# Edits to a nanobody against an MTTase N-terminal domain

The starting design is a 122-residue nanobody that lies against its target mainly through CDR3, with support from CDR1, CDR2 and the framework. The target is the MTTase N-terminal domain of tRNA-2-methylthio-N(6)-dimethylallyladenosine synthase from *Thermosynechococcus vestitus*. All structures and effects on binding described here are computed, not measured.

Target sequence: RRYYITTFGCQMNKADSERMAGILEAMGLELAAEPDEADVLLYNTCTIRDNAEQKLYSYLGRQAKRKHQDPNLTLIVAGCVAQQEGEQLLRRVPEVDLVMGPQYANRLGELLEQVWN

Starting nanobody: EVKLVESGGGLVQPGGSLRLSCAASGFGVNVLIMAWYRQTPGKQRDLVADIDSDGDTYYGDSVKGRFTISRDNTKNTVYLQMNSLKPEDTAVYYCTAIVTDLEDDDIFRQSWGQGTQVTVSS

The predicted pose of the binder on its target:
Amino acid sequence: RRYYITTFGCQMNKADSERMAGILEAMGLELAAEPDEADVLLYNTCTIRDNAEQKLYSYLGRQAKRKHQDPNLTLIVAGCVAQQEGEQLLRRVPEVDLVMGPQYANRLGELLEQVWN
Amino acid sequence: EVKLVESGGGLVQPGGSLRLSCAASGFGVNVLIMAWYRQTPGKQRDLVADIDSDGDTYYGDSVKGRFTISRDNTKNTVYLQMNSLKPEDTAVYYCTAIVTDLEDDDIFRQSWGQGTQVTVSS
């Protein structure tokens, strides 16, 4: 399986994304060259500003359409957006499999296995 | 984790009624929102109705007044009463649940059932 992480926002999000990439690689996943080649797509964001929120939902909408044709796609949203809007994000984009807060980055492997089982 | 089992689909005449059921089972989770989506071939899944654990409901415009969603929290079961059915209601109906961990409430998951066919035809 291959992964791709799209990171929005600050340096803290970039550090969390690097940690999560390391966890995914420790599970045996390889970095995809682009999002459309990934089996596991992760969007890491803490911002709720209108511009970044619009970008997130635009990217999620595109990947939701792809997931209809490729049901093996695992779609994850991470970051402090989960603390504020995690339930509503899944209500708006039901194709997302997992939303998790930034404090659970080290549990990404465990949570993915739960999604796949 | 969370398993969803749908039932109640079938063939019905225009103007008829059907009742769909979906039971959610799983350990260590809190079931926040249960919903019904429907999909016709070649189209995206559309929200039909949802209901939260407090009983607050939402309905898609095309079904409002004809469909009623209800929920039994003790069984984690959602129901969709479909009245005044039209040929346009023909679709595969999917049950979903948005869940969180009992201990870690910033982890949210979406679970889907396998779907049940509803056909409204003479």
């Amino acid at each position: 399986r291959r992964y791709y992480i799209t990171t929005f926002g600050c340096q803290m999000n970039k550090a969390d994304s690097e940690r999560m990439a390391g966890i995914l690689e420790a599970m045996g996943l390889e970095l995809a060259a682009e999002p459309d080649e990934a089996d596991v797509l992760l969007y890491n964001t803490c911002t709720i500003r209108d511009n970044a929120e619009q970008k997130l939902y635009s990217y999620l909408g595109r990947q939701a359409k792809r997931k209809h044709q490729d049901p093996n796609l695992t779609l994850i949203v991470a970051g402090c957006v989960a603390q504020q809007e995690g339930e509503q994000l899944l209500r708006r984009v039901p194709e997302v499999d997992l939303v998790m807060g930034p404090q659970y980055a080290n549990r990404l492997g465990e949570l993915l296995e739960q999604v796949w089982n | 984790e969370v398993k969803l089992v749908e039932s109640g689909g079938g063939l019905v005449q225009p103007g008829g009624s059907l009742r769909l059921s979906c039971a959610a089972s799983g350990f260590g989770v809190n079931v926040l929102i249960m919903a019904w989506y429907r999909q016709t071939p070649g189209k995206q899944r559309d929200l039909v109705a949802d209901i939260d654990s407090d009983g607050d409901t939402y309905y898609g415009d095309s079904v409002k007044g004809r469909f009623t969603i209800s929920r039994d929290n003790t069984k984690n079961t959602v129901y969709l009463q479909m009245n005044s059915l039209k040929p346009e209601d023909t679709a595969v109906y999917y049950c979903t649940a948005i869940v969180t961990d009992l201990e870690d409430d910033d982890i949210f998951r979406q679970s889907w059932g396998q779907g049940t066919q509803v056909t409204v035809s003479s």

Numbering runs sequentially along each chain, not by an antibody scheme. In CDR3, binder Asp106, Phe108 and Gln110 form main-chain hydrogen bonds with target Gly101, Val99 and Asp97, respectively, while binder Ile107 rests on target Tyr104 and Leu111. Target Arg91 meets binder Ile33 and Ile98 and forms a salt bridge with binder Asp50. The binder's framework residues Tyr37 and Trp112 touch target Pro94.

## 1. Asp106→Gly

With Asp106→Gly in CDR3, predicted affinity is higher, and this candidate becomes the running best. The aspartate lies against target Gln83 and Tyr104 and hydrogen-bonds to target Gln103. Glycine retains only the main-chain bond to target Gly101. Elsewhere, binder Ile98 reaches target Glu87, while binder Asp104 and Gln110 lose hydrogen bonds to target Tyr104 and Asp97. These contacts do not readily explain the gain, which may come from freeing the backbone or removing a partly buried charge.

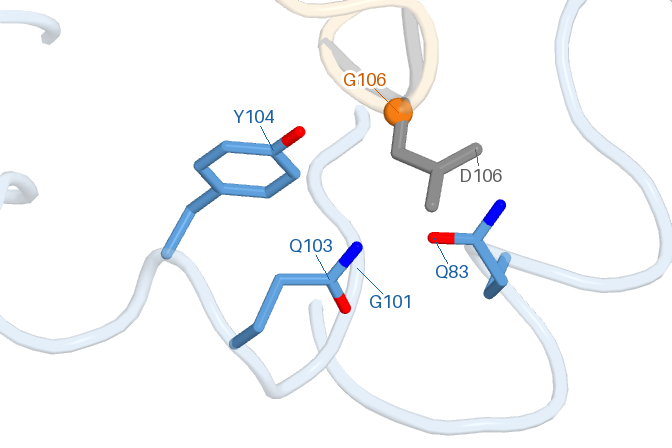
Binder Asp106→Gly, with the old residue in gray, the new in orange, and target Gln83, Gly101, Gln103 and Tyr104 in blue. These views use one predicted model apiece and draw its polar contacts as dashes; the text follows the consensus of the predictions, so the two can differ.

## 2. Asp104→Met and Gln110→Ile

The candidate carrying Asp104→Met and Gln110→Ile, both in CDR3, is expected to be a much stronger binder and becomes the running best. Methionine gives up a salt bridge to target Arg107 and lies along target Tyr104, Arg107 and Leu111. Isoleucine loses glutamine's hydrogen bond to the backbone of target Pro94 but touches both that proline and target Leu90. Binder Asp105 also gains backbone hydrogen bonds to target Gln103 and Tyr104. Better coverage of nonpolar surface is a plausible cause, though neither edit is tested alone.

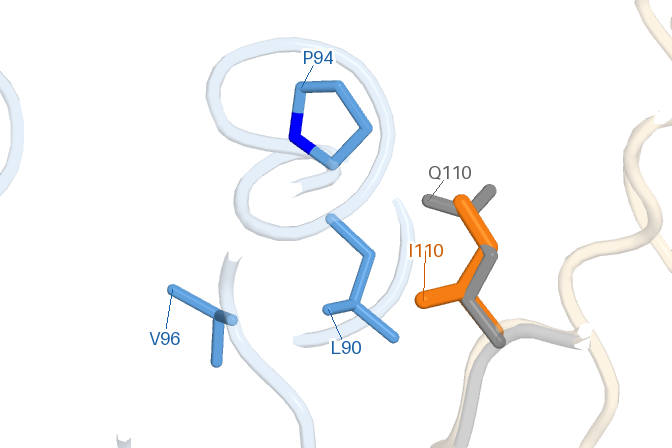
Binder Gln110→Ile beside target Leu90, Pro94 and Val96.

## 3. Gly106→Ile

Gly106→Ile underperforms the running best in silico, so glycine stays. Isoleucine keeps the main-chain bond to target Gly101 and adds contact with target Gln83, but neighboring binder Asp105 loses its backbone bond to target Gln103. The β-branched side chain may hold the loop in a less suitable shape.

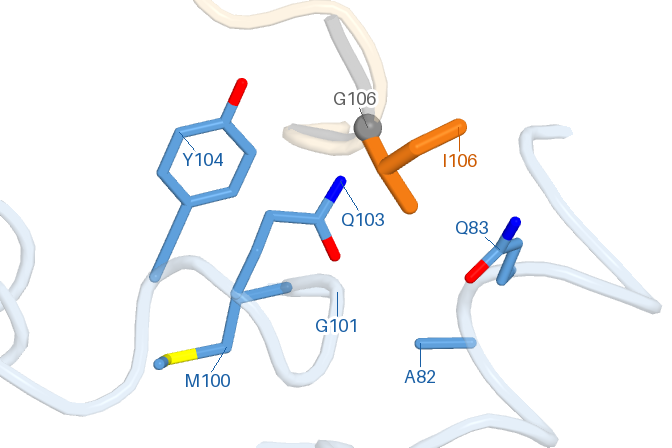
Binder Gly106→Ile among target Gln83, Gly101, Gln103 and Tyr104.

## 4. Ile33→Tyr and Gly106→Leu

Pairing Ile33→Tyr in CDR1 with Gly106→Leu leaves predicted affinity about the same, and neither is kept. Tyrosine stays on target Arg91 but loses contact with target Glu87. Leucine touches target Gln83 and Tyr104 and preserves the bond to target Gly101. Position 106 may accommodate leucine more easily than isoleucine, or the two edits may offset each other.

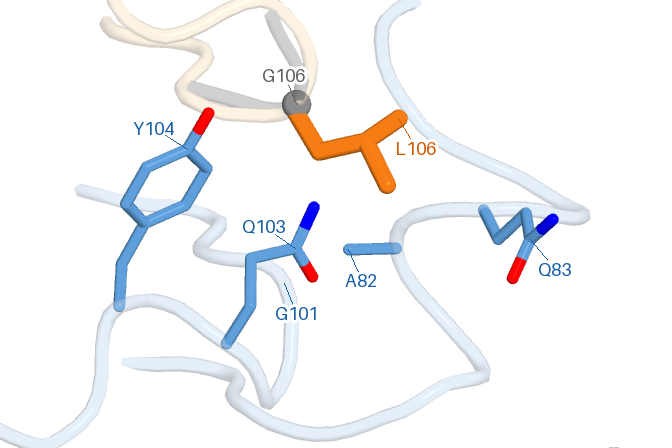
Binder Gly106→Leu near target Gln83, Gly101 and Tyr104.

## 5. Tyr58→Arg and Phe108→Tyr

With Tyr58→Arg in CDR2 and Phe108→Tyr in CDR3, the candidate outperforms the running best in silico and replaces it. Binder Tyr58 only grazes target Arg91, whereas arginine lies against it and hydrogen-bonds to its backbone. This brings like charges together, a cost that binder Asp50 may soften. Binder Tyr108 keeps phenylalanine's contacts with target Gly86, Glu87 and Val99. The new contacts arise at position 58, but the gain can be assigned only to the pair.

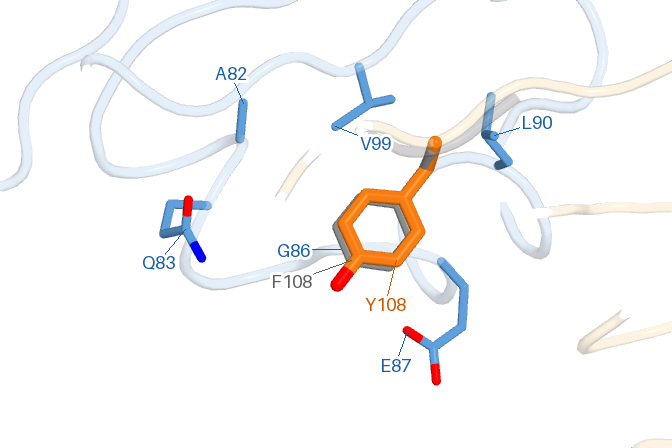
Binder Phe108→Tyr with target Gly86, Glu87, Leu90 and Val99.

## 6. Ile33→Lys and Asp105→Tyr

After Ile33→Lys and the CDR3 edit Asp105→Tyr, predicted affinity is far lower, and both are discarded. Tyrosine retains the backbone bonds to target Gln103 and Tyr104. Lysine loses isoleucine's contact with target Glu87 and places a positive charge beside target Arg91, which loses its salt bridge to binder Asp50 and its hydrogen bond to binder Arg58. Crowded positive charge is a likely cause, although the lysine is not isolated.

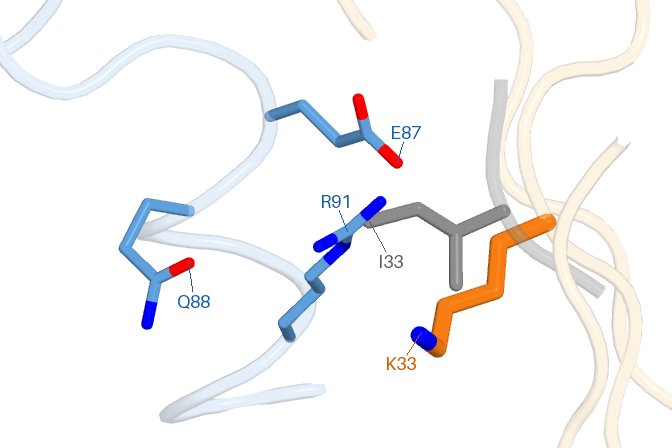
Binder Ile33→Lys near target Glu87, Gln88 and Arg91.

## 7. Ile33→Thr and Ile110→Leu

Together, Ile33→Thr and Ile110→Leu perform on a par with the running best in silico and are not adopted. Threonine keeps isoleucine's packing and adds hydrogen bonding to target Glu87. Leucine touches target Pro94 but no longer target Leu90, and binder Trp112 leaves that proline. Polar gains may balance the lost packing.

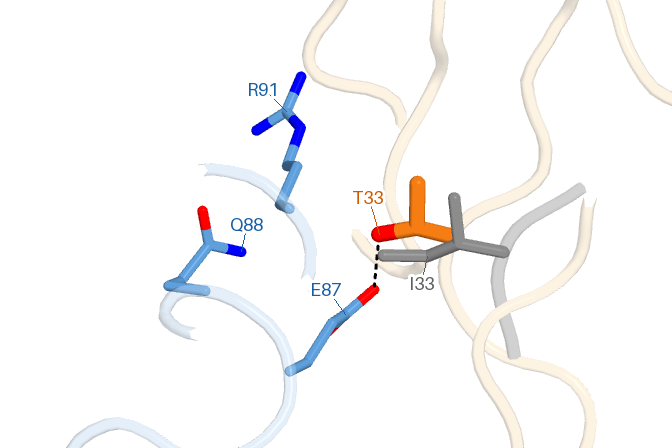
Binder Ile33→Thr beside target Glu87, Gln88 and Arg91.

## 8. Asp105→Pro

Asp105→Pro makes little difference to predicted affinity, so aspartate remains. Proline, which has no backbone NH, keeps the bond to target Tyr104 but not the one to target Gln103. Binder Asp52 gains a salt bridge to target Arg91. Position 105 appears to depend little on its side chain.

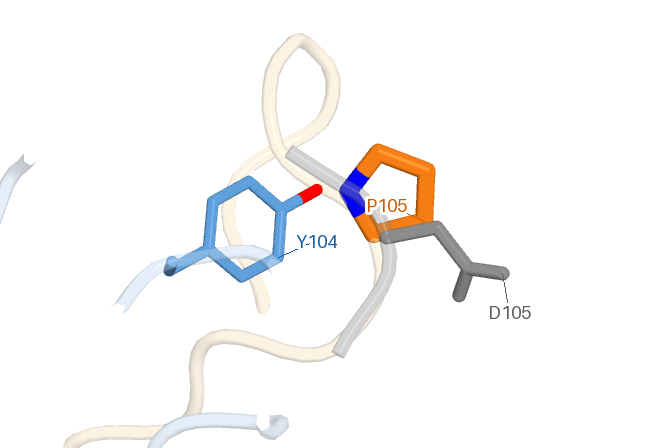
Binder Asp105→Pro next to target Tyr104.

## 9. Arg58→Phe and Ile110→Phe

Combining Arg58→Phe with Ile110→Phe gives a candidate expected to be a much weaker binder, and the running best stands. The edits replace an arginine bonded to target Arg91 and an isoleucine fitted against target Leu90 and Pro94. The new complex cannot be modelled reliably, so no contacts are available to explain the loss or to separate the edits.

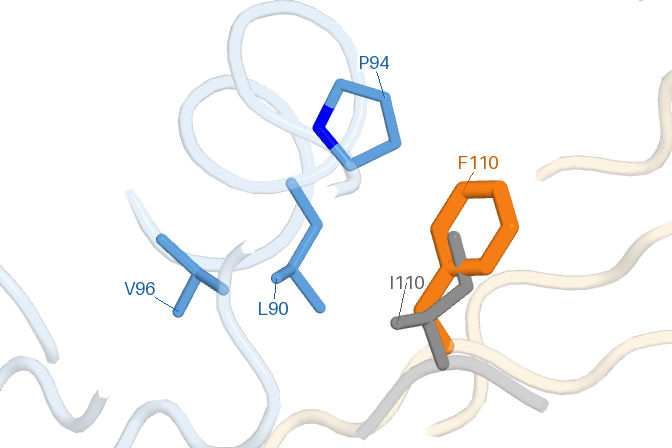
Binder Ile110→Phe with target Leu90, Pro94 and Val96.

## 10. Thr57→Ala

With Thr57→Ala in CDR2, predicted affinity is essentially unchanged, and the edit is not retained. Neither residue makes lasting contact with the target. Binder Ile33 loses touch with target Glu87, and binder Arg58 loses its hydrogen bond to target Arg91, suggesting that neither interaction is decisive.

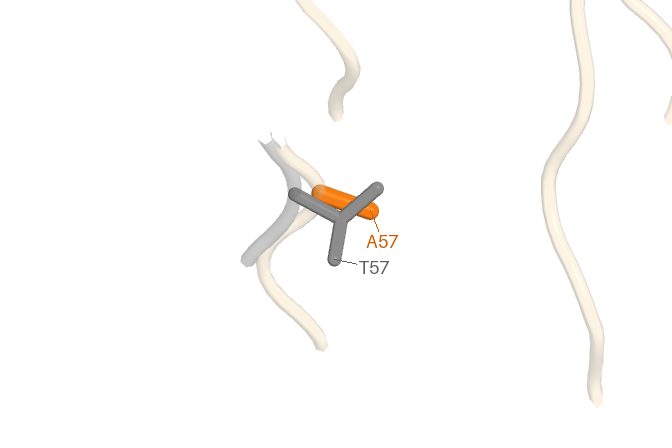
Binder Thr57→Ala, with no target residue near enough to be drawn.

## 11. Leu32→Tyr

Leu32→Tyr in CDR1 underperforms in silico and is dropped. Both side chains rest against target Glu87, and binder Asp52 gains a salt bridge to target Arg91. The contacts do not account for the decline.

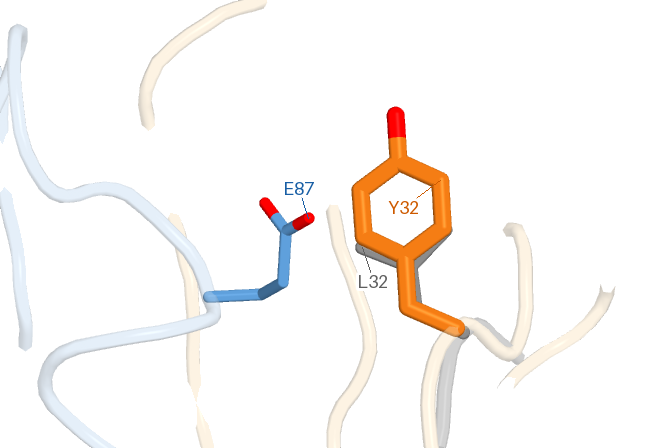
Binder Leu32→Tyr beside target Glu87.

## 12. Asp50→Tyr

The CDR2 edit Asp50→Tyr lowers predicted affinity sharply, so aspartate stays. Tyrosine still touches target Arg91, but a hydrogen bond replaces the salt bridge, and binder Arg58 loses its contacts with that residue. A new salt bridge from binder Asp52 to the same arginine does not make up the difference. A compact acid at position 50 probably both anchors the target arginine and lets the binder's arginine approach.

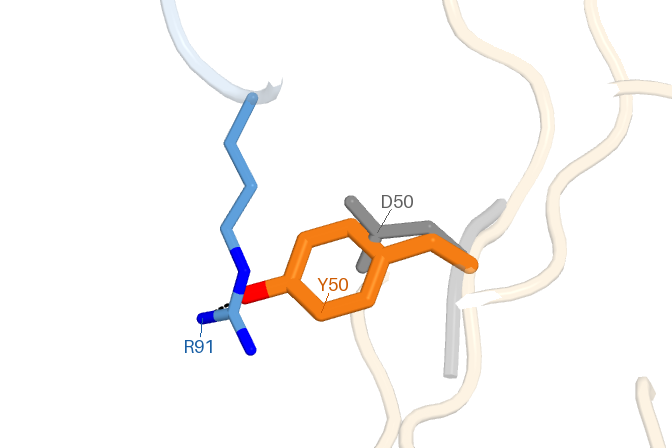
Binder Asp50→Tyr next to target Arg91.

## 13. Asp105→His and Ile107→Val

A candidate with Asp105→His and Ile107→Val in CDR3 is expected to bind about as well as the running best, which stays in place. Histidine preserves the backbone bonds to target Gln103 and Tyr104. The shorter valine no longer reaches target Met100 but still covers target Tyr104 and Leu111, which may be the more important part of that patch.

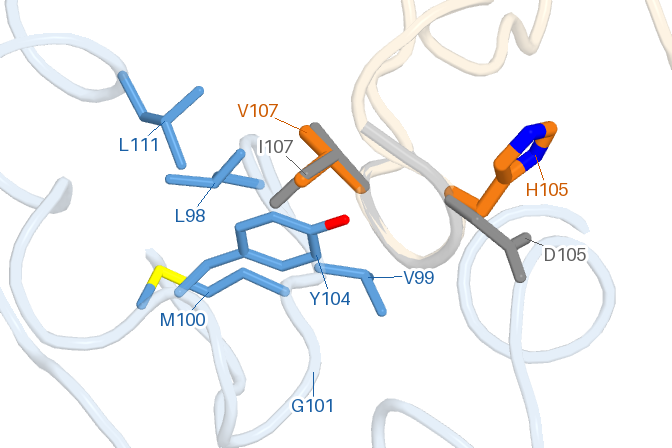
Binder Ile107→Val and Asp105→His with target Met100, Tyr104 and Leu111.

## 14. Ile98→Ala and Tyr108→Lys

With Ile98→Ala and Tyr108→Lys in CDR3, predicted affinity is lower, and neither is carried forward. Alanine touches target Leu90 but falls short of target Glu87 and Arg91. Lysine keeps tyrosine's partners, including the main-chain bond to target Val99, while binder Met104 loses contact with target Leu111. Reduced nonpolar bulk at either edited position could explain the result.

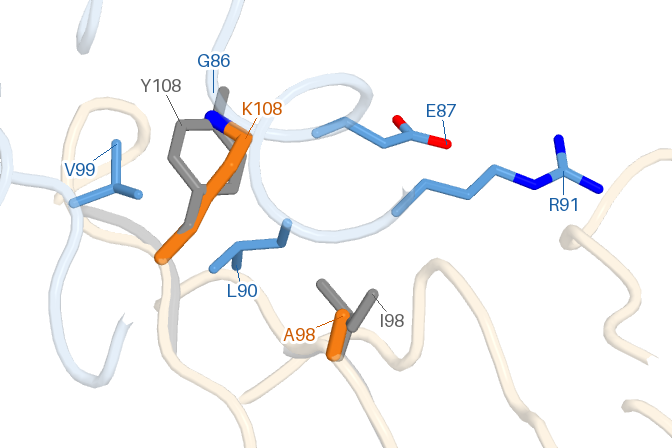
Binder Tyr108→Lys and Ile98→Ala among target Gly86, Glu87, Leu90, Arg91 and Val99.

## The final design and what the predictions favor

Candidate 5 is the overall best, carrying Tyr58→Arg, Asp104→Met, Asp106→Gly, Phe108→Tyr and Gln110→Ile. Its interface is modelled with confidence, and its predicted affinity is far higher than that of the starting design.

Final nanobody: EVKLVESGGGLVQPGGSLRLSCAASGFGVNVLIMAWYRQTPGKQRDLVADIDSDGDTRYGDSVKGRFTISRDNTKNTVYLQMNSLKPEDTAVYYCTAIVTDLEMDGIYRISWGQGTQVTVSS

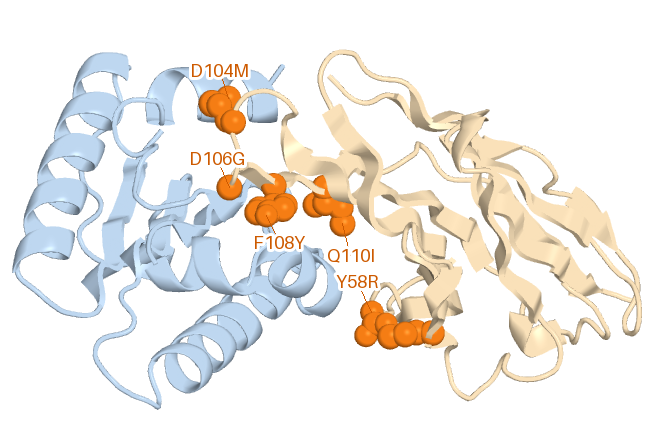
The final complex, with the target in pale blue, the binder in pale orange, and side chains that differ from the start as orange spheres.

The predictions favor a CDR3 that pairs its backbone with target Val99 and Gly101 and covers the neighboring nonpolar patches. That means methionine at binder position 104 and an aliphatic residue at 107 over target Tyr104 and Leu111, and isoleucine at binder position 110 against target Leu90 and Pro94. Isoleucine at binder position 98 and an aromatic ring at 108 fill the space between. These preferences rest on paired edits. Glycine is favored over aspartate or isoleucine at binder position 106, while 105 and 57 tolerate some change.

Around target Arg91, the predictions favor an acid at binder position 50 and an uncharged residue at 33, with arginine at 58 supported only together with tyrosine at 108. They argue against tyrosine at binder position 50 or 32 and, less certainly, against lysine at 33, alanine at 98 combined with lysine at 108, and phenylalanine at both 58 and 110.